The target is the hydrogenase maturation nickel metallochaperone HypA from Corynebacterium diphtheriae.

Target sequence: MHELGLLSGVVSATESTIPSGKNRRVLRIALRVGARSGAIPEALEGAWPIASSGSACDGAELLIDFLDSIGGCNTVVLN

Starting nanobody, numbered sequentially along the chain: EVQLVESGGGLVQAGGSLRLSCVASGITIEDHILAWYRQPPGNERDWVATIFEDKTAYADSVKGRFTVSRDNAKNTLYLQMNSLEPEDTATYYCWDFDTRIWGQGTLVTVSS

Backbone model:
Amino acid sequence: MHELGLLSGVVSATESTIPSGKNRRVLRIALRVGARSGAIPEALEGAWPIASSGSACDGAELLIDFLDSIGGCNTVVLN
Amino acid sequence: EVQLVESGGGLVQAGGSLRLSCVASGITIEDHILAWYRQPPGNERDWVATIFEDKTAYADSVKGRFTVSRDNAKNTLYLQMNSLEPEDTATYYCWDFDTRIWGQGTLVTVSS
Repeated sequence: MHELGLLSGVVSATESTIPSGKNRRVLRIALRVGARSGAIPEALEGAWPIASSGSACDGAELLIDFLDSIGGCNTVVLN
Repeated sequence: EVQLVESGGGLVQAGGSLRLSCVASGITIEDHILAWYRQPPGNERDWVATIFEDKTAYADSVKGRFTVSRDNAKNTLYLQMNSLEPEDTATYYCWDFDTRIWGQGTLVTVSS
């Protein structure tokens, strides 16, 4: 539930960064998650395939870094 | 009280099959996101498979060999494991995303 909603937002934000007129597949995403977000690393891993399916992020590797200093998440496309 | 109880683990030879069950009590799992994870001896817990509604997803290492399913009438999640390899040796856990509850685990040992 919580993880699926967060990851759906990651997919949406990532897709918004793809330049108009380009059809690019995302290979790898770095996700920085605030420690107070309530998200659990194992649950993010398990929900990611469901959240990313059928999107530009389908099949992409999710790299997760938990940070004490942020309250939300940041997404960086790595390839 | 809400509980998830895994069963069906045991010792099996490489190439063999096992079916794991995860019986839920205190909740109804019908609309939940459910997953199997495994923890190999001395290692971190790894994702295996997720089921949500009619969607399933699998870790690459088990794709084609493992099948996740559920029986809503029995309030039970299943993992059918075929073509088992020694690398599949682990304690297997079920997880419910909605209640955020783990089961106690069931040990699968695959011998060569």

All structures and binding effects described here, however plausible, are computed predictions rather than measurements.

Upon F97→W, the complex with the target is predicted to form far less readily. In the parent, the best design so far, CDR3 residue F97 lies against the target's A43, G46 and A47, whose minimal side chains let a ring approach the helix closely. The candidate has no reliable pose, suggesting that the larger indole does not fit.

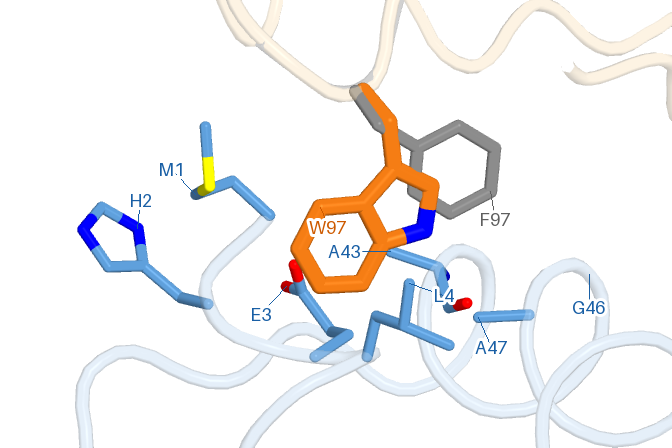
F97→W laid onto the parent's pose near target A43, G46 and A47, with the old side chain gray, the new one orange and target residues blue. Only one of the repeated predictions is pictured each time, with dashes for its possible hydrogen bonds; the text goes by what most predictions agree on, which may be fewer bonds.

For F52→Y with A57→P, both in CDR2, the model expects binding to rise. Y52 keeps the phenylalanine's contact with target I50, while P57 retains target P49 and also reaches I50. Proline may cover this nonpolar patch more fully, although the two mutations cannot be credited separately. This candidate becomes the parent.

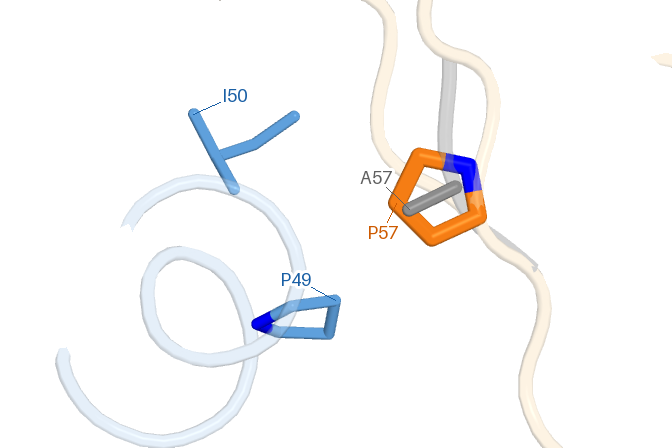
A57→P beside target P49 and I50.

Relative to the parent, D98→I with R100→Y in CDR3 weakens the predicted interaction. R100 forms a salt bridge with target E3 and a hydrogen bond to the target's G38 backbone. Y100 hydrogen-bonds to E3 and rests against E3 and I40, but offers no complementary charge and loses the backbone bond. I98 also gives up the aspartate's contact with target M1, and binder I33 loses target L4, so several losses may contribute. The parent stays.

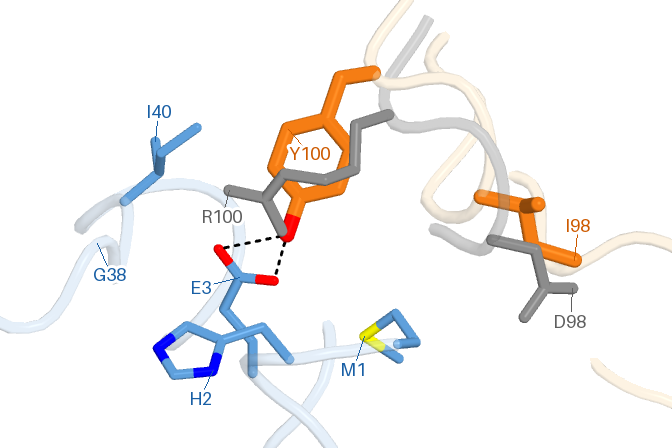
R100→Y and D98→I near target M1, E3, G38 and I40.

Upon T50→S in CDR2, the modelled complex forms less readily, and the mutation is dropped. Both residues hydrogen-bond to the target's G46 backbone and touch its I50, and binder K55 even gains a bond to that isoleucine's backbone. These contacts do not explain the decline, though threonine's methyl group may fill space that serine leaves empty.

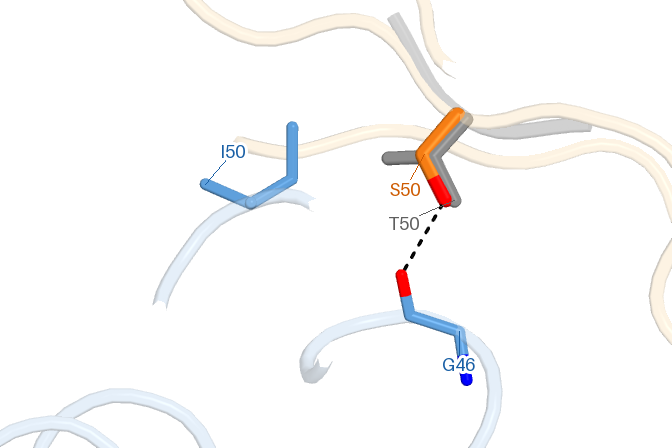
T50→S beside target G46 and I50.

For R100→W, the model expects binding to fall steeply. No dependable pose emerges, and the parent is kept. A bulky, neutral indole cannot reproduce arginine's salt bridge to target E3 and is probably ill shaped to bond to G38 in its place.

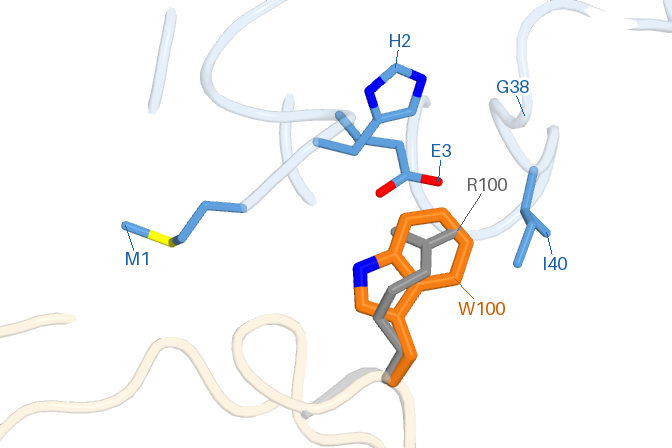
R100→W laid onto the parent's pose near target E3, G38 and I40.

Relative to the parent, I33→F with T50→Y makes the predicted interaction much weaker. I33, in CDR1, ordinarily touches target M1 and L4, while binder T50 sits within bonding distance of the target backbone. The candidate cannot be placed with confidence and is discarded. Either new ring could crowd the interface.

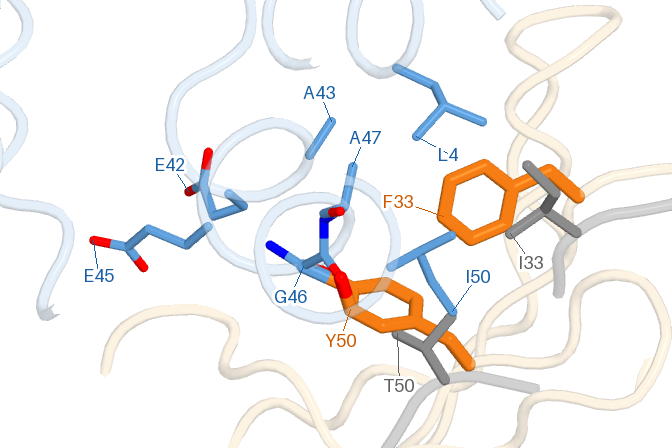
T50→Y and I33→F near target L4, G46, A47 and I50.

Upon H32→L with I33→M in CDR1, the complex is predicted to form more readily. Position 32 makes no lasting target contact in either form. M33 keeps target M1 and L4 and extends to A47 and I50, while binder Y52 gains M1 and L4. A long, flexible, nonpolar chain plausibly suits this hydrophobic surface, though an indirect contribution from L32 remains possible. Both mutations are carried forward.

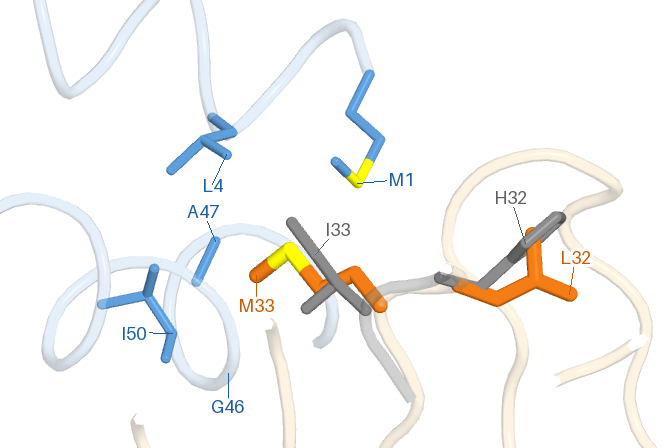
I33→M and H32→L, with target M1, L4, A47 and I50.

For T50→S with K55→H in CDR2, the model expects binding to fall. S50 again preserves threonine's contacts. K55 lies along target I50 and S53, which the shorter histidine only grazes. Because S50 is already unfavorable alone in an earlier parent, the histidine's share is uncertain. Neither mutation is kept.

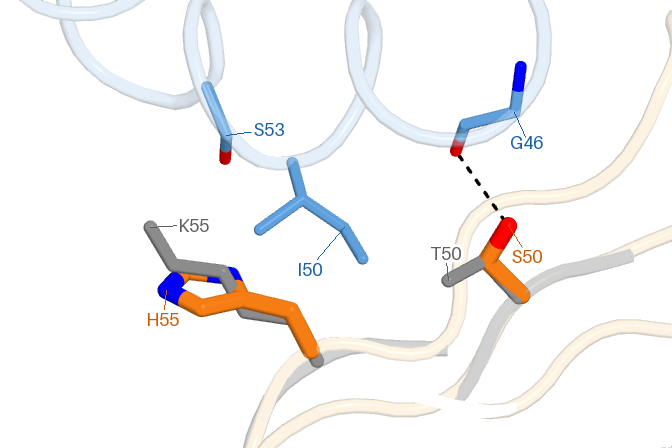
T50→S and K55→H near target G46, I50 and S53.

Relative to the parent, T50→L with R100→Y greatly weakens the predicted interaction. The candidate lacks a credible pose and is set aside. Leucine has no hydroxyl to offer the target's G46 backbone, and tyrosine has no charge for its E3, so the likely cause is the disruption of both polar anchors together.

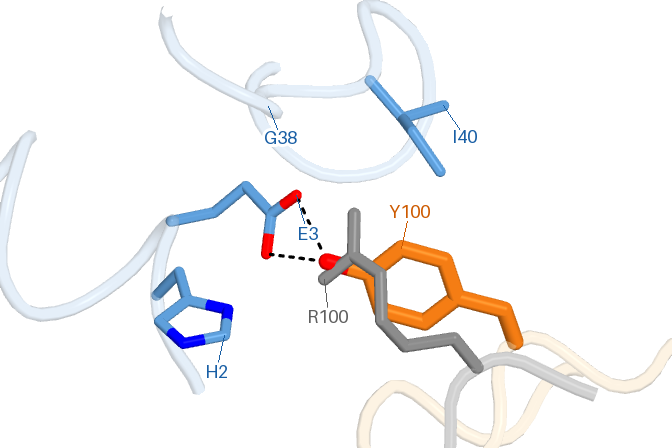
R100→Y near target E3, G38 and I40.

Upon T28→S in CDR1, the modelled complex forms about as readily. Neither side chain engages the target steadily, so losing a methyl group here presumably matters little. The parent retains T28.

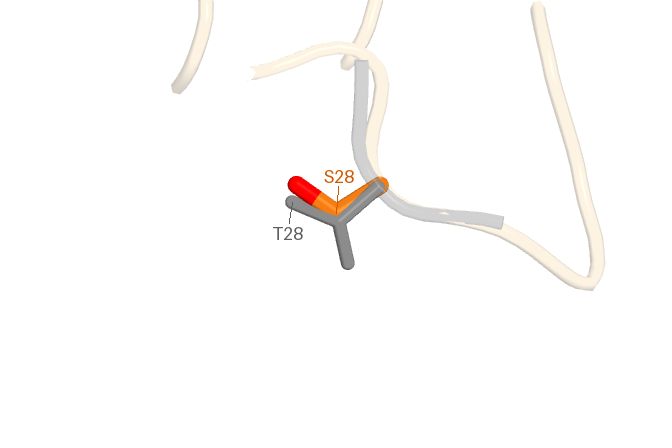
T28→S, with no target residue close enough to be drawn.

For M33→Q, the model expects binding to fall. Of methionine's target partners, M1, L4, A47 and I50, glutamine keeps only M1. Neighboring contacts go too: binder T50 loses target I50, binder K55 loses S53, and binder F97 loses A47. Since the two side chains are similar in length, the polar amide is the probable mismatch. M33 stays.

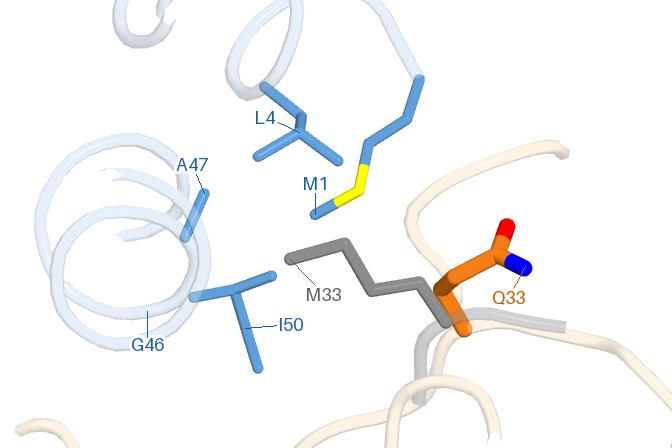
M33→Q among target M1, L4, A47 and I50.

Relative to the parent, M33→Q with K55→Y makes the predicted interaction far weaker. No trustworthy pose is found, and the parent stands. The drop exceeds that for Q33 alone, implying that, at least alongside glutamine, a rigid ring poorly replaces the flexible lysine against target I50 and S53.

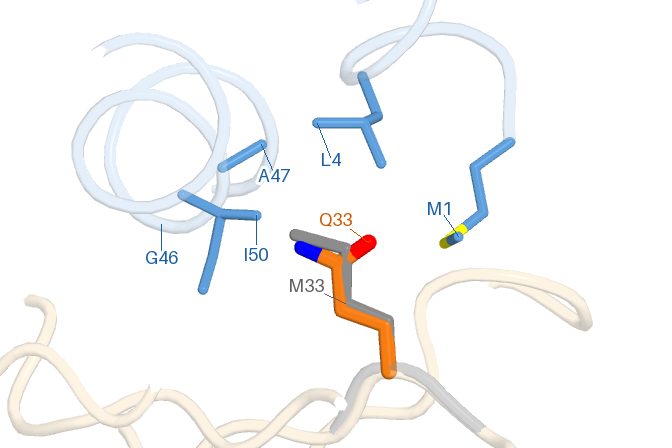
M33→Q laid onto the parent's pose near target M1, L4, A47 and I50.

Upon D98→E, the complex is predicted to form about as readily. Both acids merely brush target M1, so the extra methylene appears to add nothing useful. D98 is retained.

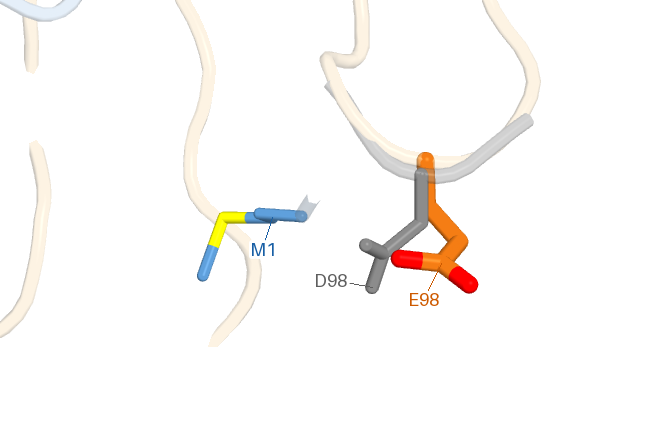
D98→E near target M1.

For Y52→L with P57→L, the model expects binding to fall sharply. L52 holds target I50 but loses the tyrosine's reach to M1 and L4. L57 still touches target P49 and I50, yet binder K55 parts from I50 and S53. Hydrophobicity alone seems insufficient: the broad aromatic ring, proline's restraint on the loop, or both may be needed. The parent is unchanged.

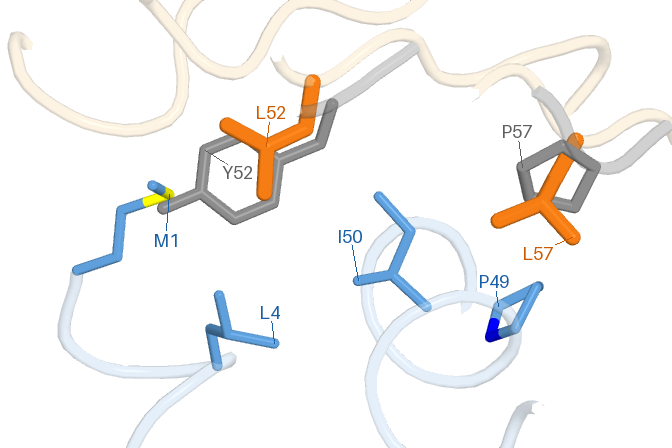
Y52→L and P57→L near target M1, L4, P49 and I50.

Relative to the parent, T99→N in CDR3 strengthens the predicted interaction. Neither residue makes a persistent target contact, but the adjacent D98 now settles against target M1. The benefit is probably indirect, perhaps through a change in the loop's preferred shape. This candidate becomes the parent.

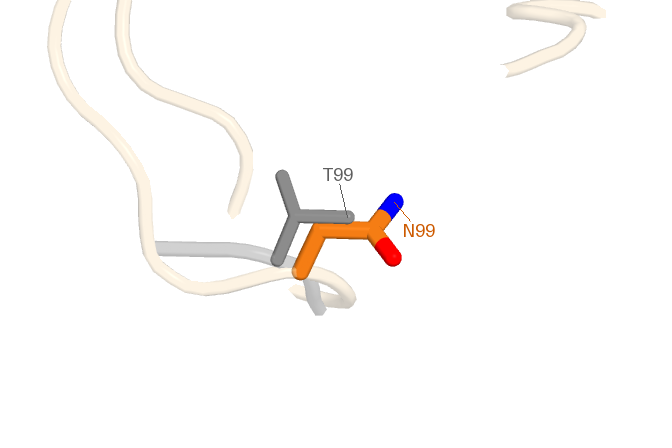
T99→N, with no target residue near enough to be shown.

Upon M33→V with K55→N, the modelled complex forms less readily. M33 here spans target M1, A47 and I50, whereas the short valine reaches only M1. N55 keeps target I50 and hydrogen-bonds to S53, but binder Y52 loses M1 and L4, and binder D98 loses M1. Reduced nonpolar packing may outweigh the new bond, though the mutations are not separated. Neither is adopted.

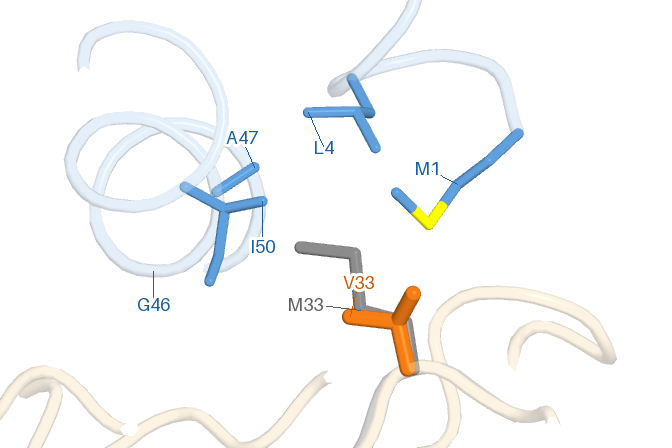
M33→V near target M1, L4, A47 and I50.

The best design overall carries H32→L, I33→M, F52→Y, A57→P and T99→N. It is predicted to bind far better than the starting nanobody, with moderate confidence in the modelled interface.

Final sequence: EVQLVESGGGLVQAGGSLRLSCVASGITIEDLMLAWYRQPPGNERDWVATIYEDKTPYADSVKGRFTVSRDNAKNTLYLQMNSLEPEDTATYYCWDFDNRIWGQGTLVTVSS

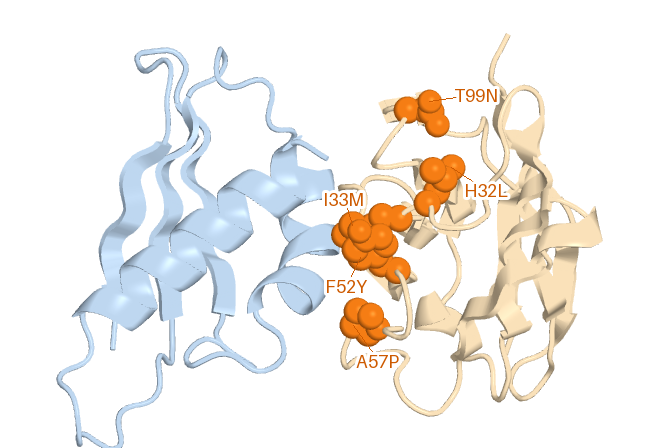
The whole final complex, with the target pale blue, the binder pale orange and side chains that differ from the start as orange spheres.

Against this target, the predictions favor close nonpolar packing secured by polar anchors. The binder covers the target's M1, L4, A47, P49 and I50 best with a long hydrophobic chain at 33, tyrosine at 52 and proline at 57, while K55 lies along target I50 and S53. Phenylalanine at 97 suits the small helical residues A43, G46 and A47. The anchors are binder T50, bonded to the target's G46 backbone, and binder R100, paired with E3 and the G38 backbone. Asparagine is preferred to threonine at 99, apparently indirectly. The binder's Y37 and W102 meet target E42, its W47 meets E45, G46 and P49, and its W95 meets I40 and A43, but these positions remain untested.

The predictions argue against tryptophan at 97 or 100, serine at 50 and glutamine at 33. On the less direct evidence of paired mutations, they also disfavor bulky residues at 50, tyrosine at 100, valine or phenylalanine at 33, replacement of K55, and leucines at 52 and 57.